Engineer: The target is a bacterial NAD(P)-dependent oxidoreductase of the SDR family, possibly just one domain, and the binder is a 65-residue miniprotein.

Target sequence: METHYFGTLAMARAFAPVLGRNGGGAILNVLSVLSWFTAPQVAGYSAAKAAALQLTNSLRLELKEQGTLVTALHVGYMDTDMAAHVDGPKADPAEVAAQALRGIEQGSFEVVADDVSRGVRARLSGDVADLYPQLAS

Starting binder: MSEEEVIKELKKQVPEESLKLMINAPEYDEKLAKELVKEIKKRGLHKKARTIIHPQYGGLPRLVQ

The predicted pose of the binder on its target:
């Protein structure tokens, strides 16, 4: 929570006015699928990413008047992210980067860059047991 | 060194009138940060305006050159 959340706020406070004086720009915040849900052994990271998501939402609303796009990028595991606690598909960083920049150019508020994140995103409005198979036992 | 001190130093290096994109990637993954820089350059965005990237957990923000 400390480094992830505080660093994003400090950067926004320092440079959002600069973006506004330049006629508006864009901020890309790299978040996570863990902004929306959690798993064993990543509670602190997930809480920090959830806080960063809410900051991203607030910045998006605050900076709309100046013409600055605020885009959230959500992705699950990539080849070199957090220790390999999860087996299975990992996102290709090159493909994630391309999606993110395409999203900024298209004016998108949100880029959901891999299948894991799309799956979680789709289930957010449903029963909480749909997010956590361990609850459905 | 405080994030305020780093930000002050970075502002000295970036003319305010040129900044159009800021990327916050504070989670650790230097590989994603490198691919984002590649995409910025591929699209010519670094020639149109300056971009700041804050690429990794505990890493320092930097200007895309």
């Amino acid at each position: 929570m400390e480094t992830h959340y505080f660093g994003t706020l400090a950067m926004a406070r320092a440079f959002a006015p600069v973006l506004g004086r330049n006629g508006g720009g864009a901020i890309l915040n790299v978040l996570s699928v863990l902004s929306w849900f959690t798993a064993p052994q990543v509670a602190g990271y997930s809480a920090a990413k959830a806080a960063a998501l809410q900051l991203t939402n607030s910045l998006r609303l605050e900076l709309k008047e100046q013409g600055t796009l605020v885009t959230a990028l959500h992705v699950g595991y990539m080849d070199t992210d957090m220790a390999a606690h999860v087996d299975g598909p990992k996102a290709d960083p090159a493909e994630v980067a391309a999606q993110a920049l395409r999203g900024i150019e298209q004016g998108s508020f949100e880029v959901v860059a891999d299948d894991v994140s799309r799956g979680v995103r789709a289930r957010l409005s449903g029963d909480v047991a749909d997010l956590y198979p361990q609850l459905a036992s | 060194m405080s994030e305020e001190e780093v930000i002050k130093e970075l502002k000295k290096q970036v003319p305010e009138e040129s900044l159009k994109l800021m990327i916050n990637a504070p989670e650790y993954d230097e590989k994603l940060a490198k691919e984002l820089v590649k995409e910025i350059k591929k699209r010519g965005l670094h020639k149109k305006a300056r971009t700041i990237i804050h690429p990794q957990y505990g890493g320092l923000p930097r200007l895309v050159q």

Where does it sit?

Analyst: Across the target's helix carrying M11 and F15, its strand running from A26 to V30, and its helix spanning P93 to E105. All structures and binding changes here are computed predictions, not measurements.

Engineer: Binder A25 touches target V30, and binder P26 touches target H4. Would A25→V with P26→D be predicted to help or hurt?

Analyst: Neither, really. V25 keeps its contact, and D26 adds a hydrogen bond to target Y45 and a salt bridge to K49. Binder E27 loses its own bridge to K49, so one acid apparently just replaces another. The starting design stays.

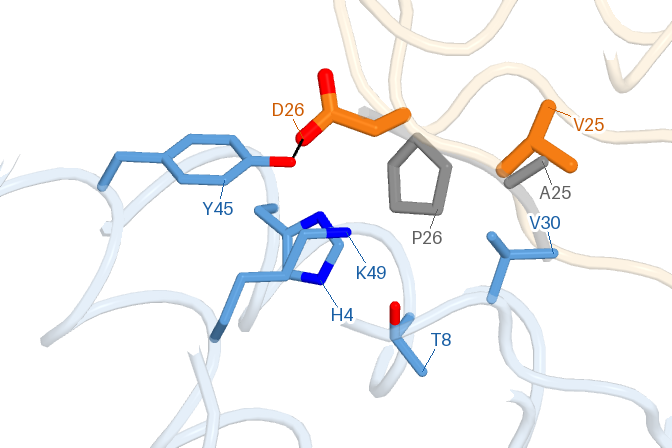
P26→D and A25→V near target H4, V30, Y45 and K49, with old side chains gray, new ones orange and target residues blue. Throughout, dashed lines are the polar contacts of just the one model drawn; the discussion ignores those that don't recur across predictions.

Engineer: Binder E3 grazes target G7, while binder N24 pairs with the target strand and hydrogen-bonds to its N29. Does E3→V with N24→H retain, exceed or fall short of the starting design's predicted binding?

Analyst: Retains it, so neither is adopted. V3 meets target G7, and H24 keeps the backbone pairing but trades target N29 for T8. Lost polar contacts may offset the added packing.

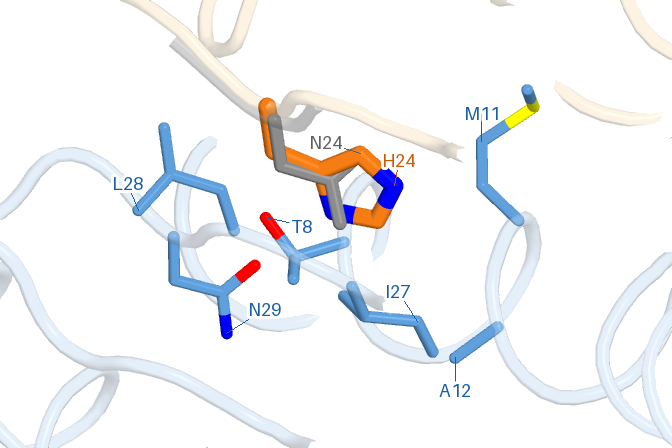
N24→H beside target T8, M11, I27 and N29.

Engineer: Binder K20 hydrogen-bonds to the backbone of target N22, G24 and A26, and binder I52 touches target F15. Is K20→R with I52→L expected to outperform the start?

Analyst: No, they perform alike, and the start stays. R20 keeps those bonds, while L52 also reaches target M11. Both substitutions preserve their chemistry, which probably explains the tie.

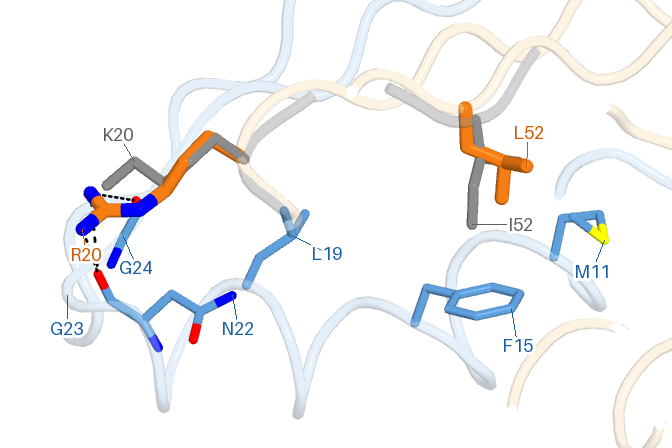
K20→R and I52→L with target M11, F15, N22 and G24.

Engineer: Binder R43 forms a salt bridge with target E105 and bonds to the backbone of A98, while binder P26 rests against target H4. Does P26→L with R43→N leave predicted binding intact?

Analyst: No, it impairs binding and is dropped. The binder sits differently, and L26 has no stable partner. N43 hydrogen-bonds to target E105, but a short, neutral side chain cannot supply the salt bridge, which may matter.

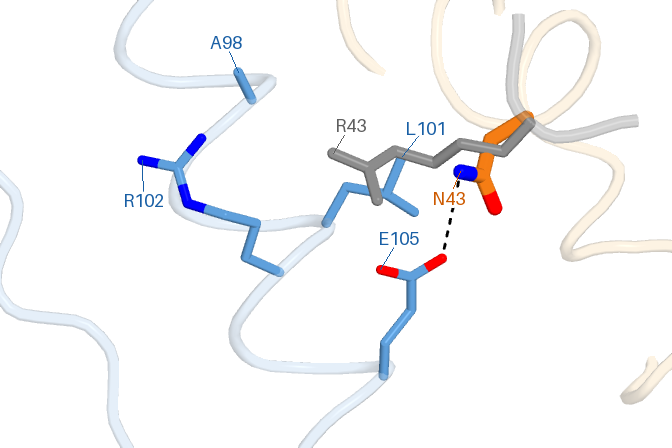
R43→N near target A98, L101, R102 and E105.

Engineer: From those same starting contacts, would P26→V with R43→N help or hurt in the model?

Analyst: Hurt, so it is discarded. V26 only brushes target V30, and N43 hardly reaches target L101 or E105. Losing the arginine is the shared suspect, though neither mutant isolates it.

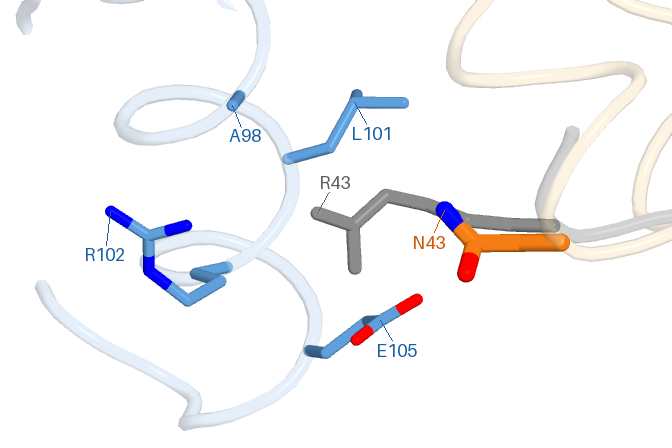
R43→N with target A98, L101 and E105.

Engineer: Binder L10, in the first helix, lies against target F15. Does L10→F retain, exceed or fall short of the start's computed binding?

Analyst: Exceeds it, becoming the best design so far. F10 has the same partner, and its broad aromatic ring plausibly covers the target's ring better than leucine does.

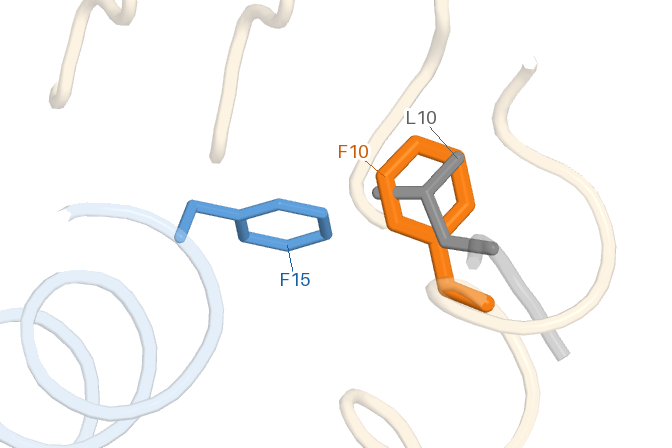
L10→F against target F15.

Engineer: Binder E16 forms a salt bridge with target R21 and a backbone bond to N22, and binder P26 now touches target V30. Is E16→I with P26→R predicted to outperform the best design so far?

Analyst: No, it underperforms and is set aside. I16 touches target V18 but loses both polar links, while R26 turns toward target Y5. The missing acid is a plausible cause, although R26 could contribute.

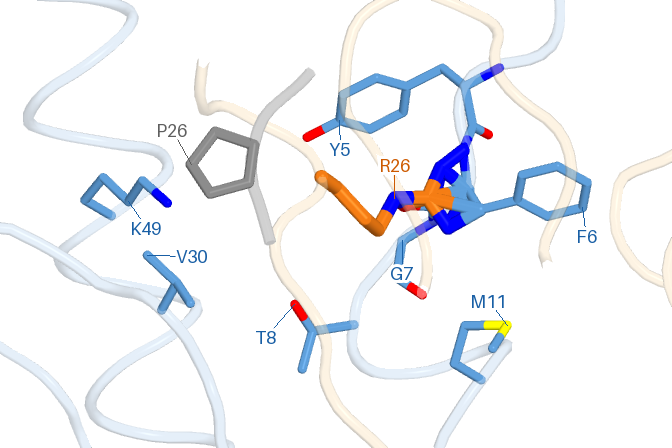
P26→R near target Y5, V30 and K49.

Engineer: Binder I52, on the second strand, contacts target F15. Does I52→F leave modelled binding intact?

Analyst: No, it weakens it, so isoleucine stays. F52 touches target M11 and F15, just as leucine did, so the contacts don't explain the loss. The ring may be too bulky here.

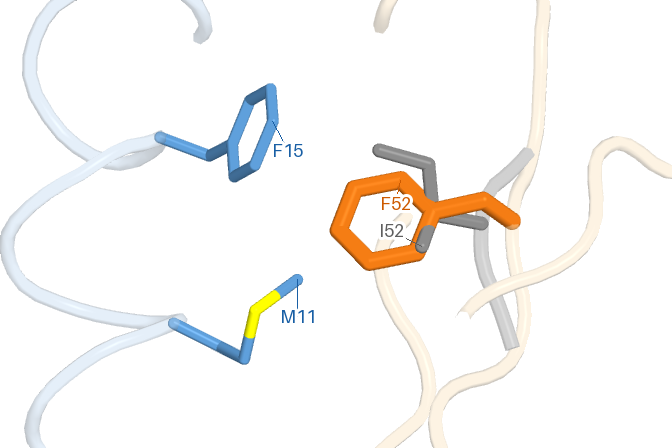
I52→F beside target M11 and F15.

Engineer: Binder K11 lies along target A14 and F15, and binder E16 pairs with target R21. Should we expect K11→R with E16→D to help or hurt?

Analyst: Neither, and they aren't kept. R11 adds a bond to the backbone of target A14, and D16 preserves the salt bridge. A shorter acid seems sufficient.

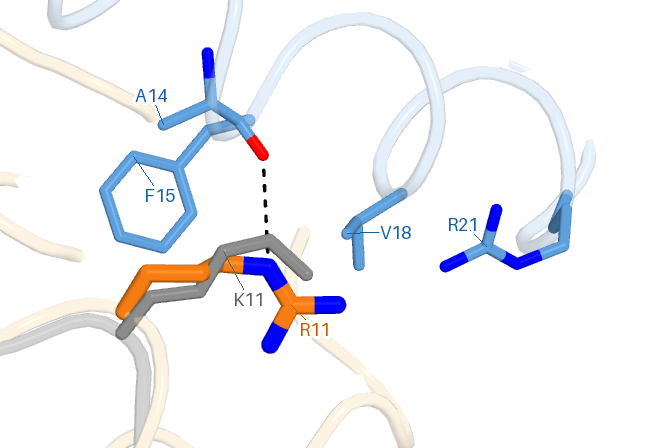
K11→R near target A14, F15, V18 and R21.

Engineer: Binder L21, on the first strand, touches target A26. Does L21→H retain, exceed or fall short of the predicted binding of the best design so far?

Analyst: Falls far short, so leucine stays. The binder shifts, H21 lands by target T3, and binder F10 leaves target F15. A polar ring probably suits this nonpolar strand position poorly.

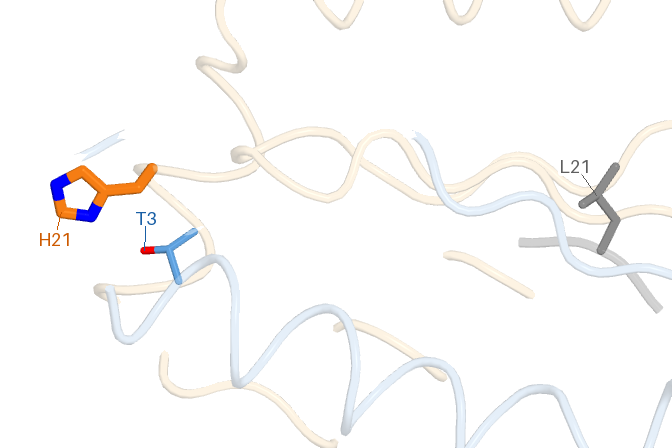
L21→H and target T3, with the previous binder overlaid on the mutant's pose.

Engineer: Binder K20 bonds to the target backbone, and binder L36, in the second helix, rests on target A97. Does K20→R with L36→G outperform the best design so far in the prediction?

Analyst: No, it underperforms and is dropped. R20 again keeps its bonds, but G36 scarcely reaches target A97. Glycine is the likelier culprit, since it removes packing and tends to destabilize helices.

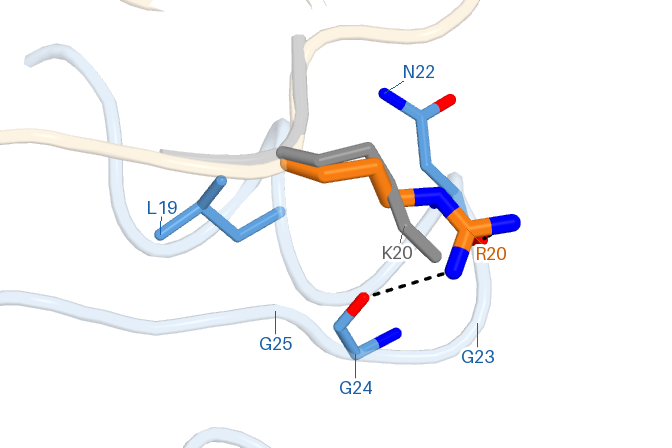
K20→R beside target N22, G23 and G24.

Engineer: Binder E17 only skims target N22, and binder L21 contacts target A26. Does E17→H with L21→I leave predicted binding intact?

Analyst: Yes, essentially untouched, so neither carries forward. H17 remains peripheral, and I21 meets target I104 instead of A26. Unlike histidine, isoleucine keeps position 21 aliphatic, which may be what counts.

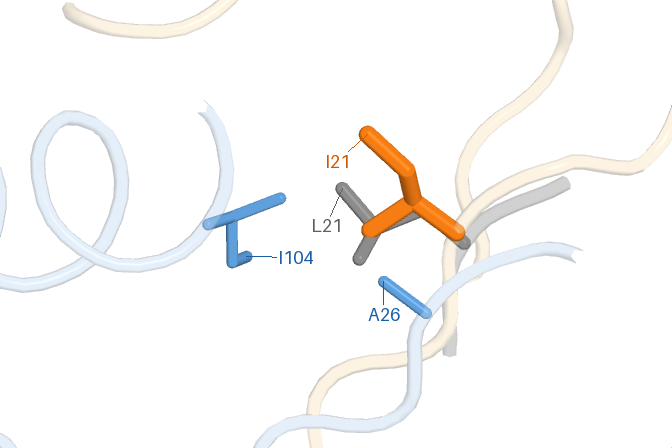
L21→I with target A26 and I104.

Engineer: Binder L32 nestles among target V30, P93, V96 and A97, and binder Y57 touches target H4. Would L32→F with Y57→F help or hurt computed binding?

Analyst: Neither, so both are left out. F32 adds target M78, and F57 moves to target T3. The patch around position 32 seems to accept a ring without rewarding it.

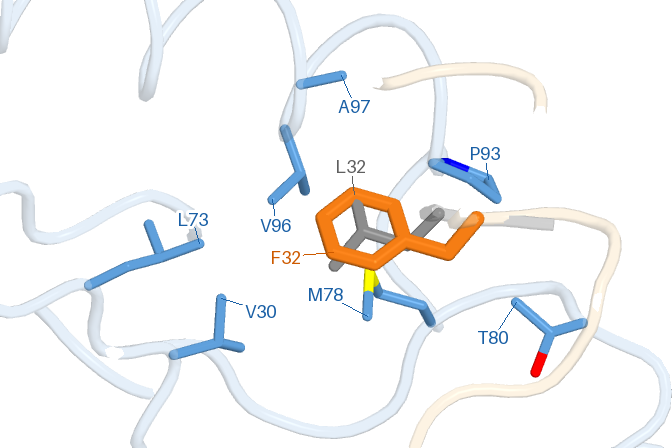
L32→F among target V30, M78, P93, V96 and A97.

Engineer: Binder E35 lies against target P93 and A94. Is E35→F expected to retain, exceed or fall short of the binding of the best design so far?

Analyst: It retains it, and glutamate stays. F35 touches the same pair, suggesting this spot needs no particular charge.

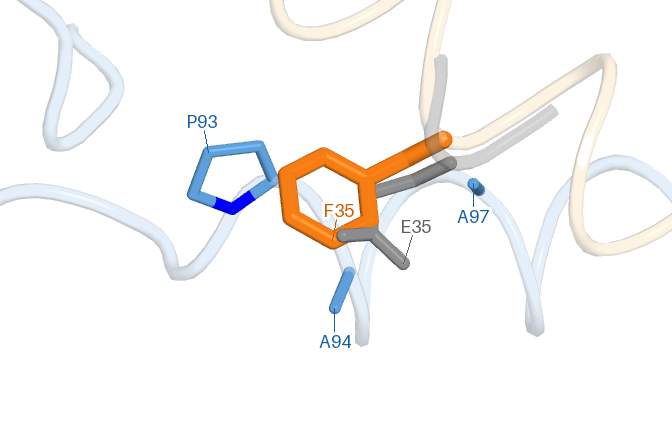
E35→F near target P93, A94 and A97.

Engineer: Binder K20 bonds to target N22, G24 and A26, and binder P26 touches target V30. Is K20→G with P26→V predicted to outperform the best design so far?

Analyst: Yes, it outperforms, and both carry forward. G20 keeps only the backbone pairing with target A26, V26 grazes target V30, and binder M22 gains target L19. The contacts don't clearly explain the gain; extra backbone freedom might let the strand settle better.

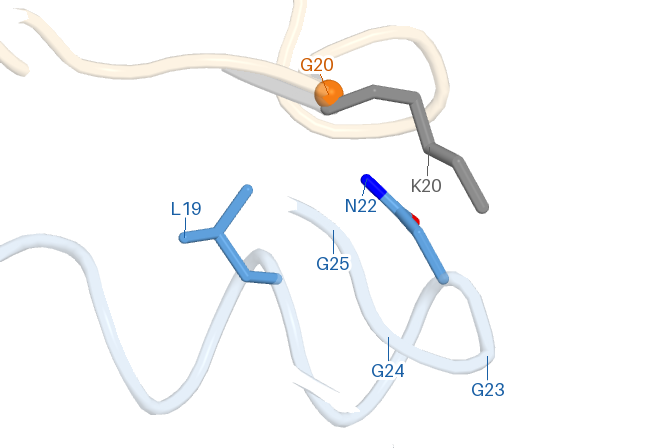
K20→G beside target L19, N22 and G24.

Engineer: Binder E16 still pairs with target R21, and binder P61 rests on target M11. Does E16→L with P61→S leave modelled binding intact?

Analyst: No, it impairs binding severely and is discarded. L16 gains target F15 but loses the salt bridge, and S61 leaves target M11. Either loss could matter, though this echoes the earlier mutant lacking that acid.

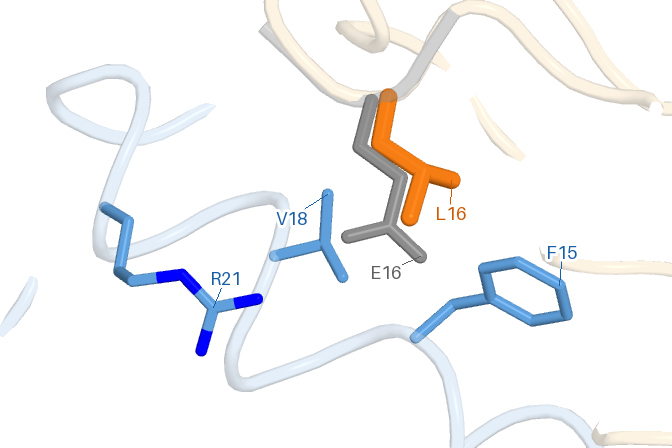
E16→L near target F15, V18 and R21.

Engineer: Binder E3 skims target F6 and G7, and binder N24 pairs with the target strand and bonds to its N29. Would E3→I with N24→L be predicted to help or hurt?

Analyst: Help, making this the best design so far. I3 meets target G7 and A10. L24 keeps the backbone pairing and trades the N29 bond for packing against target T8, M11 and I27. Both plausibly cover nonpolar surface better than valine and histidine did, but their contributions can't be separated.

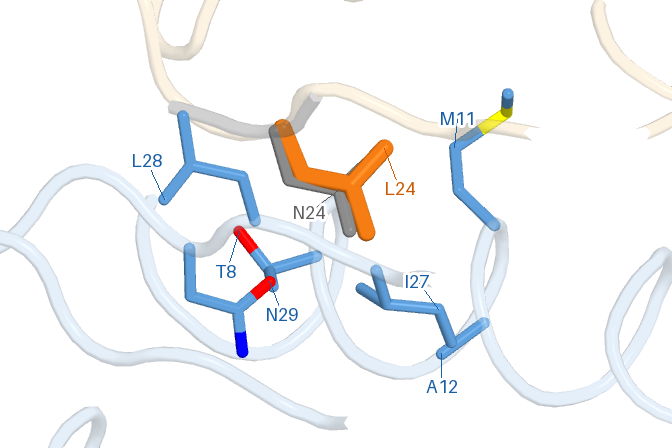
N24→L among target T8, M11, I27 and N29.

Engineer: Binder D29 touches target T80, and binder R43 bridges to target E105. Does D29→H with R43→H retain, exceed or fall short of the predicted binding of the best design so far?

Analyst: Falls short, so neither is kept. H29 moves to target M78, and H43 loses both the salt bridge and the bond to target A98. That again points to the arginine, without isolating it.

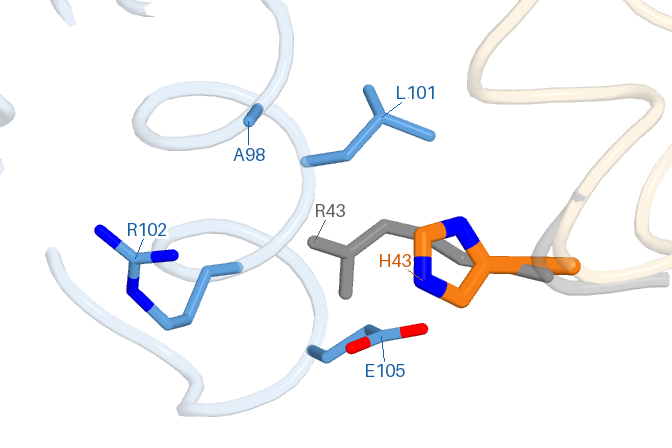
R43→H near target A98, L101, R102 and E105.

Engineer: Which design comes out best overall?

Analyst: The one carrying E3→I, L10→F, K20→G, N24→L and P26→V, which is predicted to bind far better than the start.

Final binder: MSIEEVIKEFKKQVPEESLGLMILAVEYDEKLAKELVKEIKKRGLHKKARTIIHPQYGGLPRLVQ

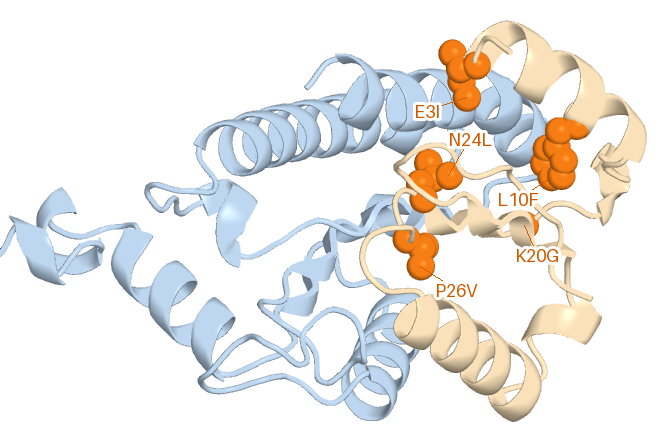
The final complex, with the target pale blue, the binder pale orange and side chains that differ from the start as orange spheres.

Engineer: What does this target want from a binder?

Analyst: The predictions favor backbone pairing from binder positions 20, 22 and 24 to target A26, L28 and V30, surrounded by nonpolar packing. Binder I3, I7, F10, M22 and L24 cover the target helix bearing M11 and F15, with the aromatic at 10 the only gain shown in isolation. Binder positions 21 and 52 suit leucine or isoleucine, and L36 supplies packing against target A97. Glycine at 20 and valine at 26 are favored together.

They also favor an acid at binder position 16 facing target R21 and arginine at 43 facing target E105, though both inferences come from paired substitutions. They argue against histidine at 21, phenylalanine at 52 and probably glycine at 36, while extra rings at 32 or 35 bring no evident benefit.